Engineer: The target is ribosomal silencing factor RsfS from an Acholeplasmataceae bacterium: MEILKDVIKSLYDAKVEDIKIYDTAKITPFYDLVVNATANNSRQLSATVQKLRKLSEEKGYYLKGIEGLSGGYWALIDMREVLVNIFLTEEREKYNLDKLWKDLPQINPETYL

The starting minibinder is: PSPTAEALLEPAPSVRSITQLRVLGIVASQYISLGDYDDARRLVEAALDKVDRDFPDDSPDLRFTRRSVERSRRRIDAAQ

In silico complex, binder last:
């Protein structure tokens, strides 16, 4: 999937951490993949969001919207096939979606380096 | 109740968005798959309440999202 490759490269370039890619196709019709990643602070979170917006503009990828949850400490980037979640560290631990999804099929993000 | 469900149900300022509804739906679907029908129902009902309260306009995306969440509610009802 070309969009996933470009998204993951953008996340590595933004230096966000602990990238996890979940295959959600069997549990939801909304997205094929959900990507979780951690930003260390709000500035890095915002910069990562802008990098993905720029990717969408440059490549013509669908971008339905960008949303902030939890006071802006959790960004949702809806790119139709892929949903990207950028969390601050504490918010990622609080919501703990990784534990909930630990048994879903996963893609190794290093595949795209 | 699951800490993840409690965190997602906490009152917080939020942008009205279909994406937020879909996240609730995804989490509820996983609870259904794990057999945690109580947490699944809490999230499904919160999502449907938000649809009814916060989304006055009918759009194809909203309709698709609502139908998916309603299907999850039916799966919970059938299991309980």
């Amino acid at each position: 999937m070309e969009i996933l490759k470009d998204v993951i490269k953008s996340l590595y370039d933004a230096k966000v951490e602990d990238i996890k890619i979940y295959d959600t196709a069997k549990i939801t019709p909304f997205y094929d993949l959900v990507v979780n990643a951690t930003a260390n602070n709000s500035r890095q979170l915002s910069a990562t969001v802008q990098k993905l917006r720029k990717l969408s503009e440059e490549k013509g990828y669908y971008l339905k919207g960008i949303e902030g949850l939890s006071g802006g400490y959790w960004a949702l980037i809806d790119m139709r096939e892929v949903l990207v979640n950028i969390f601050l560290t504490e918010e990622r631990e609080k919501y703990n979606l990784d534990k909930l999804w630990k048994d879903l099929p996963q893609i190794n993000p290093e595949t795209y380096l | 109740p699951s800490p993840t469900a409690e965190a997602l149900l906490e009152p917080a300022p939020s942008v009205r968005s279909i994406t937020q509804l879909r996240v609730l739906g995804i989490v509820a679907s996983q609870y259904i798959s794990l057999g945690d029908y109580d947490d699944a129902r809490r999230l499904v009902e919160a999502a449907l309440d938000k649809v009814d309260r916060d989304f006055p306009d009918d759009s194809p995306d909203l309709r698709f999202t609502r139908r998916s969440v309603e299907r999850s509610r039916r799966r919970i009802d059938a299991a309980q």

All structures and changes in binding here are predictions, not measurements.

The first round pairs Gln30Ile with Thr65Trp. Binder Gln30, in helix 2, touches target Ile27, Leu100 and Trp101 and hydrogen-bonds to Leu100's backbone. Binder Thr65, in helix 4, touches target Phe30. Does the variant bind more or less avidly?

Analyst: Apparently neither; predicted binding is about unchanged, so the baseline stays. Ile30 loses the hydrogen bond but adds target Leu104, while Trp65 still meets target Phe30. Gains and losses may cancel.

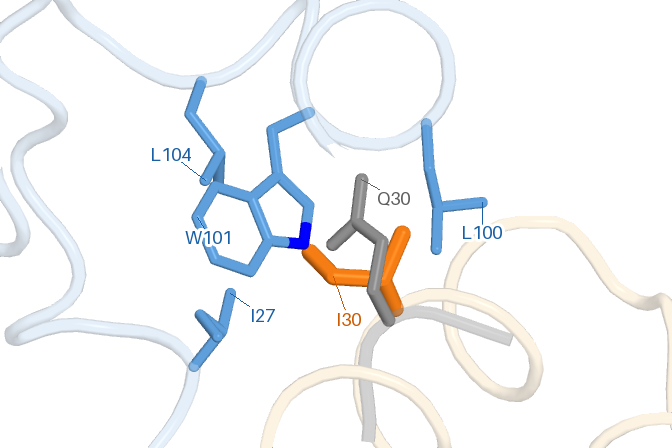
Gln30Ile beside target Ile27, Leu100, Trp101 and Leu104, with the old side chain gray, the new orange and target residues blue. Throughout, dashed lines are the polar contacts of just the one model drawn; the text counts only contacts that most of the models share.

Engineer: In binder helix 2, Arg22 touches target Phe30 and Tyr31, and Ile26 touches target Thr28, Tyr31 and Trp101. Do Arg22Asn and Ile26Leu compromise recognition?

Analyst: No, predicted recognition improves, and this becomes the baseline. Asn22 keeps both aromatic neighbours, while Leu26 trades target Tyr31 for Thr24 and Ile27. Removing a positive charge near target Lys64 may help, though this round cannot separate the mutations.

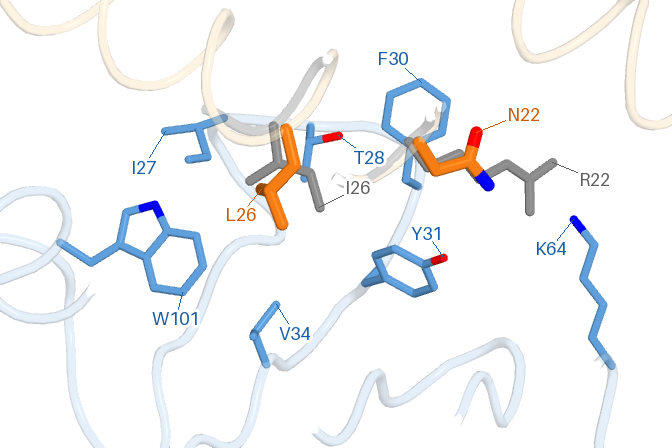
Arg22Asn and Ile26Leu among target Ile27, Thr28, Phe30, Tyr31, Lys64 and Trp101.

Engineer: Binder Val27, in helix 2, rests against target Leu100. Does Val27Thr outperform the baseline?

Analyst: No, it is predicted to underperform badly. Thr27 touches target Leu97 and Leu100, but the binder sits differently. A hydroxyl probably suits these greasy leucines less than a methyl does.

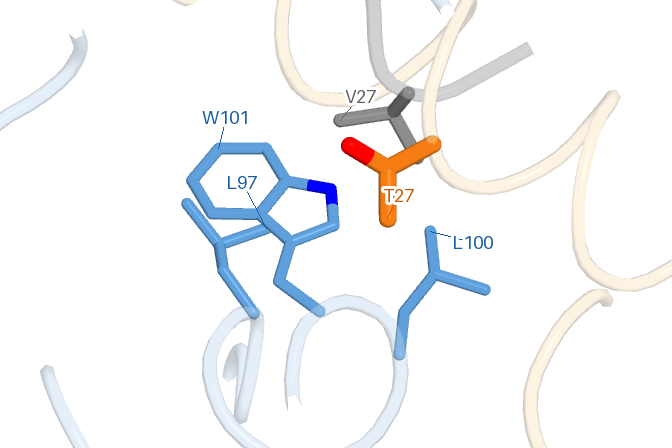
Val27Thr with target Leu97, Leu100 and Trp101.

Engineer: Would Thr65Tyr, where binder helix 4 meets target Phe30, disrupt binding?

Analyst: Yes, modelled binding is severely disrupted. Tyr65 still touches target Phe30, so the contacts don't explain it. Nor does bulk alone, since tryptophan is tolerated here alongside Gln30Ile.

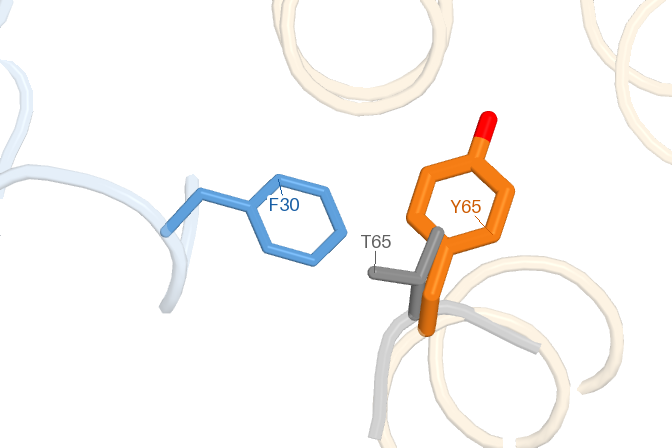
Thr65Tyr beside target Phe30.

Engineer: Binder Thr4, in helix 1, lies against target Tyr95 and hydrogen-bonds to its backbone. What does Thr4Gln do to affinity?

Analyst: It sharply reduces predicted affinity. Gln4 finds no lasting partner, and the binder also loses a salt bridge to target Lys94 and a hydrogen bond to target Glu67. Threonine's short reach may help anchor this helix.

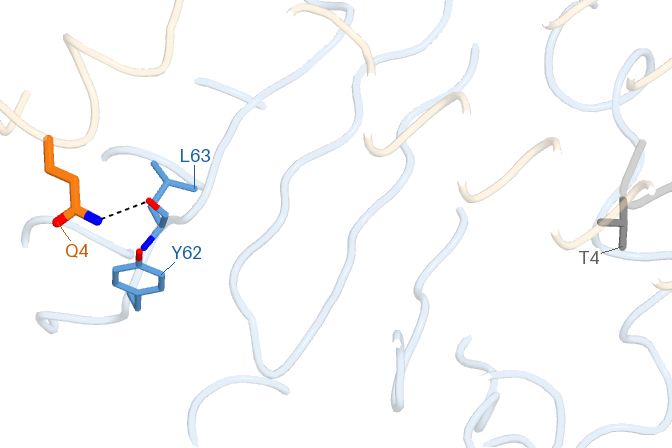
Thr4Gln with target Tyr62 and Leu63, the old binder overlaid on the new pose.

Engineer: Binder Leu8, also in helix 1, nestles against target Trp74 and Tyr95. After Leu8Tyr, is binding more or less avid?

Analyst: Far less avid, the prediction suggests. Tyr8 has no stable contact, and the binder shifts, losing helix 1 contacts with target Lys94 and Tyr95 while helix 2 gains hydrogen bonds to target Glu67. The larger ring probably cannot fit leucine's space.

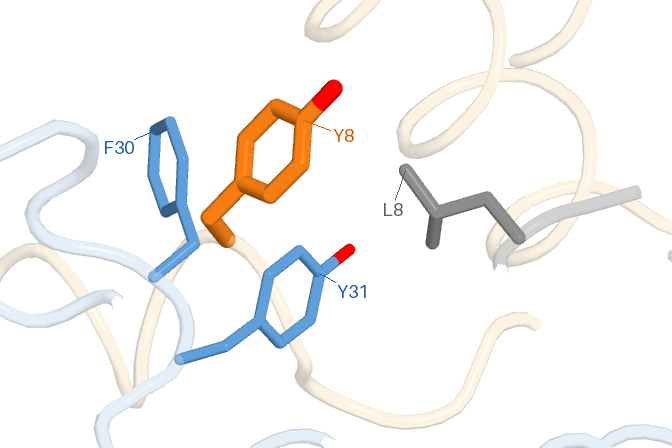
Leu8Tyr with target Phe30 and Tyr31, the old binder overlaid on the new pose.

Engineer: Binder Ser68, in helix 4, touches target Phe30. Does Ser68Thr compromise recognition?

Analyst: No, computed recognition improves, and the mutation joins the baseline. Thr68 reaches target Pro29 as well as Phe30. Its extra methyl plausibly covers more of this nonpolar loop.

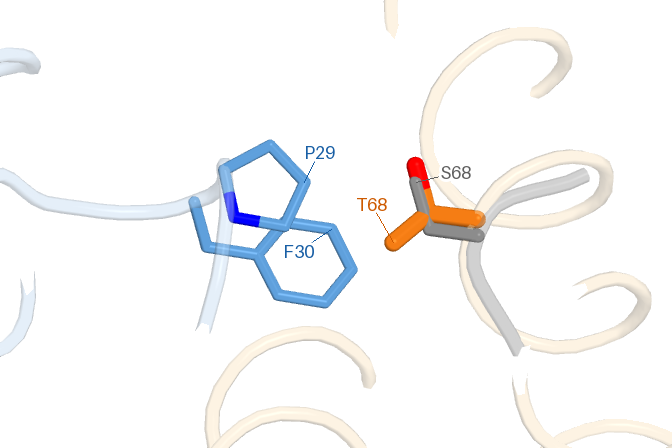
Ser68Thr beside target Pro29 and Phe30.

Engineer: Binder Asn22 now touches target Phe30 and Tyr31 and hydrogen-bonds to the latter. Does Asn22Glu outperform the baseline?

Analyst: No, its predicted binding falls far short. Glu22 keeps a hydrogen bond to target Tyr31 but loses the packing against both rings, and binder Val23 loses target Trp74 and Leu76. A carboxylate may be costly to bury, particularly near target Asp78.

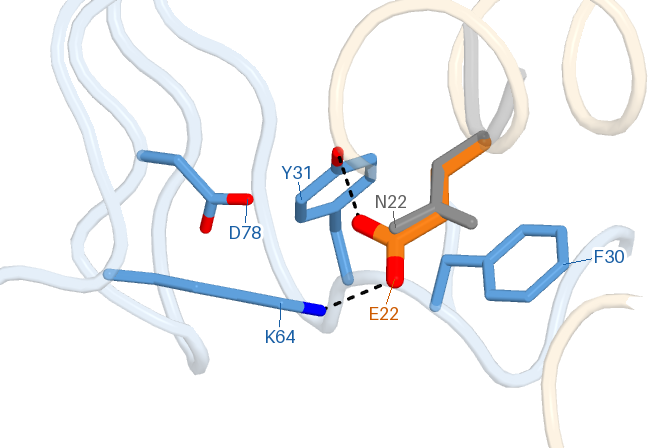
Asn22Glu with target Phe30, Tyr31, Lys64 and Asp78.

Engineer: Binder Val15, in a loop, grazes target Glu67, while binder Val23, in helix 2, contacts target Trp74 and Leu76. Would Val15Lys with Val23Leu disrupt binding?

Analyst: No, modelled binding looks undisturbed, and the baseline stays. Lys15 has no lasting partner, Leu23 keeps valine's neighbours, and binder Asn22 loses its hydrogen bond. The hydrophobic patch seems to accept either aliphatic side chain.

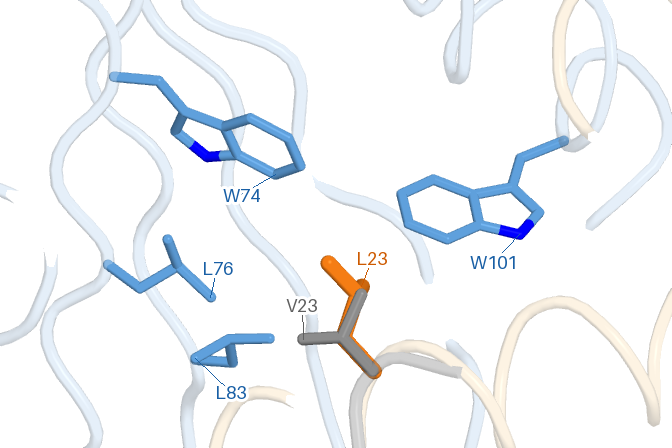
Val23Leu among target Trp74, Leu76, Leu83 and Trp101.

Engineer: Asn22Arg restores the binder's original residue beside target Phe30 and Tyr31. What does that do to affinity?

Analyst: It greatly reduces predicted affinity. Arg22 touches target Phe30, loses Tyr31 and brings its positive charge close to target Lys64. With glutamate also faring poorly, this site appears to prefer a compact, neutral residue.

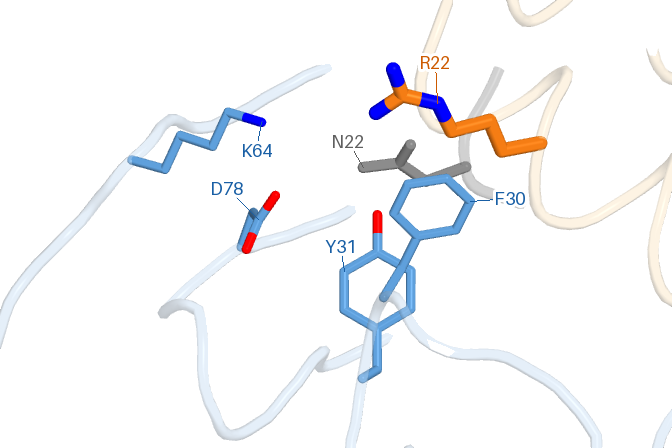
Asn22Arg with target Phe30, Tyr31, Lys64 and Asp78.

Engineer: Binder Gly25, in helix 2, brushes target Phe30, and binder Asp61, in helix 4, forms a salt bridge with target Lys64. After Gly25Asp and Asp61Trp, is binding more or less avid?

Analyst: Much less avid, by prediction. Neither new residue holds a contact, and the binder shifts, loosening helix 1 from target Lys94 and Tyr95. The lost salt bridge, the new charge at position 25, or both could be responsible.

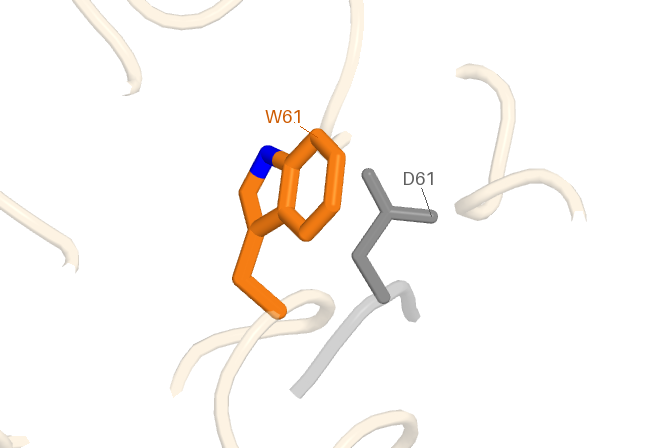
Asp61Trp, the old binder overlaid on the new pose, with no target residue near enough to draw.

Engineer: Binder Pro11, in helix 1, has no consistent contact with the target. Does Pro11Val compromise recognition?

Analyst: No, predicted recognition improves, making this the baseline. Val11 reaches target Leu69, and binder Thr19 and Gln20 settle against target Glu67, although binder Glu10 loses its salt bridge and Ser17 its hydrogen bond. The added hydrophobic contact probably helps, and removing proline may ease the helix.

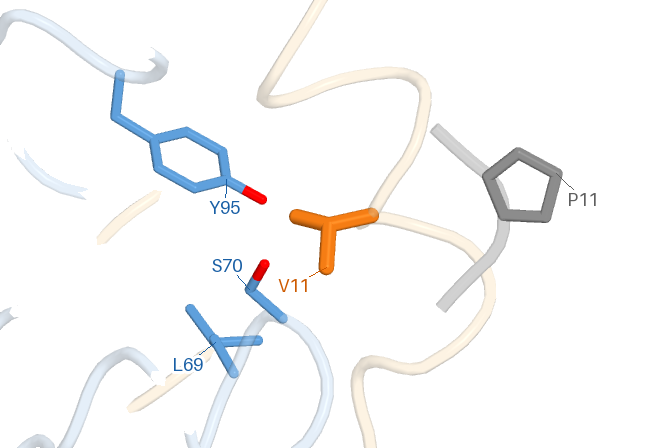
Pro11Val with target Leu69, Ser70 and Tyr95, the old binder overlaid on the new pose.

Engineer: Binder Leu34, in helix 2, skims target Leu100, and binder Phe64, in helix 4, covers target Pro29 and Phe30. Does Leu34Phe with Phe64Met outperform the baseline?

Analyst: No, it is predicted to underperform. Phe34 now presses against target Leu100 and Met64 keeps both partners, but binder Gln30 loses target Leu104 and binder Thr65 loses target Phe30. That loop may prefer an aromatic partner, though either mutation could be the cause.

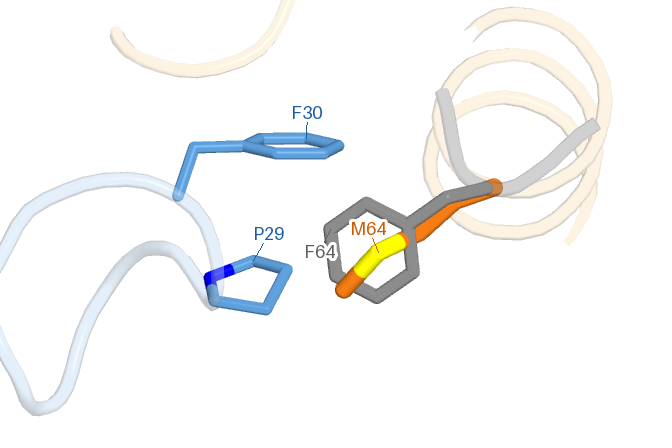
Phe64Met beside target Pro29 and Phe30.

Engineer: In binder helix 2, Leu26 now contacts target Thr24, Thr28 and Trp101, and Ser33 grazes target Ile27. Would Leu26Ile with Ser33Val disrupt binding?

Analyst: No, computed binding is about the same, so the baseline holds. Ile26 swaps target Thr24 for Tyr31, and Val33 remains peripheral. This suggests that Arg22Asn matters more than Ile26Leu in their shared gain.

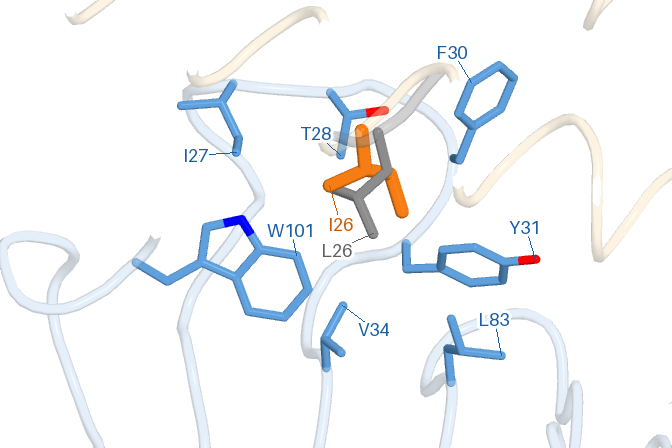
Leu26Ile among target Ile27, Thr28, Phe30, Tyr31 and Trp101.

Engineer: Binder Glu10, in helix 1, now only brushes target Lys94. What does Glu10Met do to affinity?

Analyst: It leaves predicted affinity essentially alone, and the baseline stays. Met10 holds no target contact. With the salt bridge already gone, there is probably little to lose.

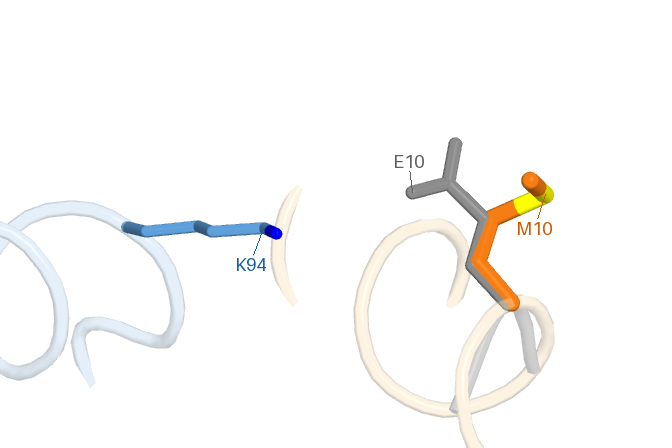
Glu10Met with target Lys94.

Engineer: Binder Ser33 just reaches target Ile27 from helix 2. After Ser33Ala, is binding more or less avid?

Analyst: Apparently neither; modelled binding looks unchanged, and the baseline keeps serine. Ala33 makes the same glancing contact, so the hydroxyl seems dispensable.

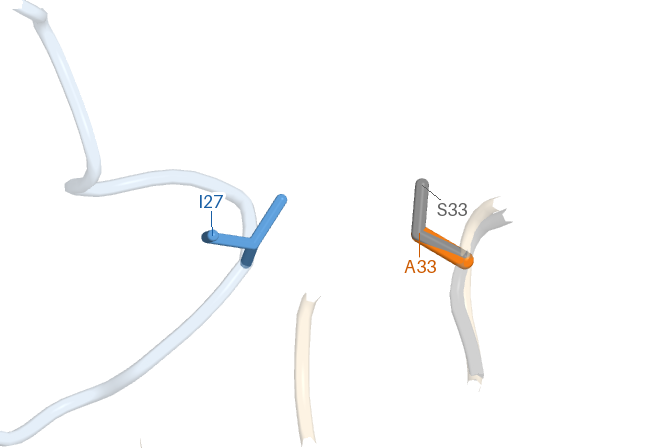
Ser33Ala beside target Ile27.

Engineer: Which design is best overall?

Analyst: The one carrying Pro11Val, Arg22Asn, Ile26Leu and Ser68Thr. Its predicted binding is far better than the start's, and its interface is modelled with confidence.

Its sequence is: PSPTAEALLEVAPSVRSITQLNVLGLVASQYISLGDYDDARRLVEAALDKVDRDFPDDSPDLRFTRRTVERSRRRIDAAQ

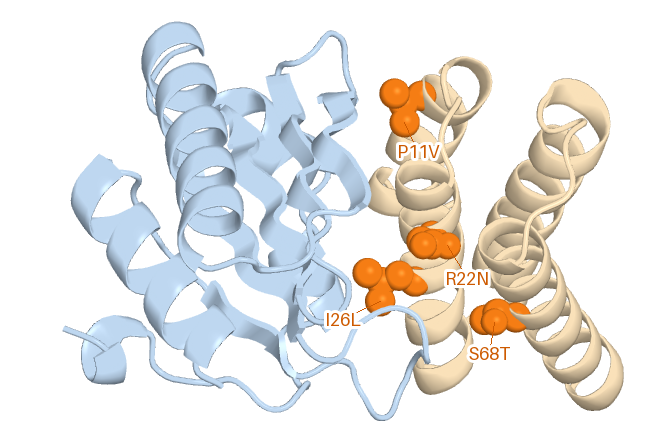
The final complex, with the target pale blue, the binder pale orange and side chains that differ from the start as orange spheres.

Engineer: What does this target want from a binder?

Analyst: The predictions favor snug, mostly nonpolar packing from three helices. On helix 1, that means Thr4 bonding to the backbone of target Tyr95, Leu8 against target Trp74 and Tyr95, and Val11 against target Leu69.

On helix 2, they favor neutral Asn22 beside target Phe30 and Tyr31, and aliphatic residues at 23, 26 and 27 facing target Trp74, Trp101 and Leu100 respectively. Binder Thr19 hydrogen-bonds to target Asp78, though its importance is untested.

On helix 4, they favor Phe64, Thr65 and Thr68 around target Pro29 and Phe30, with Asp61 opposite target Lys64, although the evidence for 61 and 64 comes only from paired mutations.

Binder positions 10 and 33 look permissive. The predictions argue against charge at 22, a polar residue at 27, glutamine at 4, and tyrosine at 8 or 65.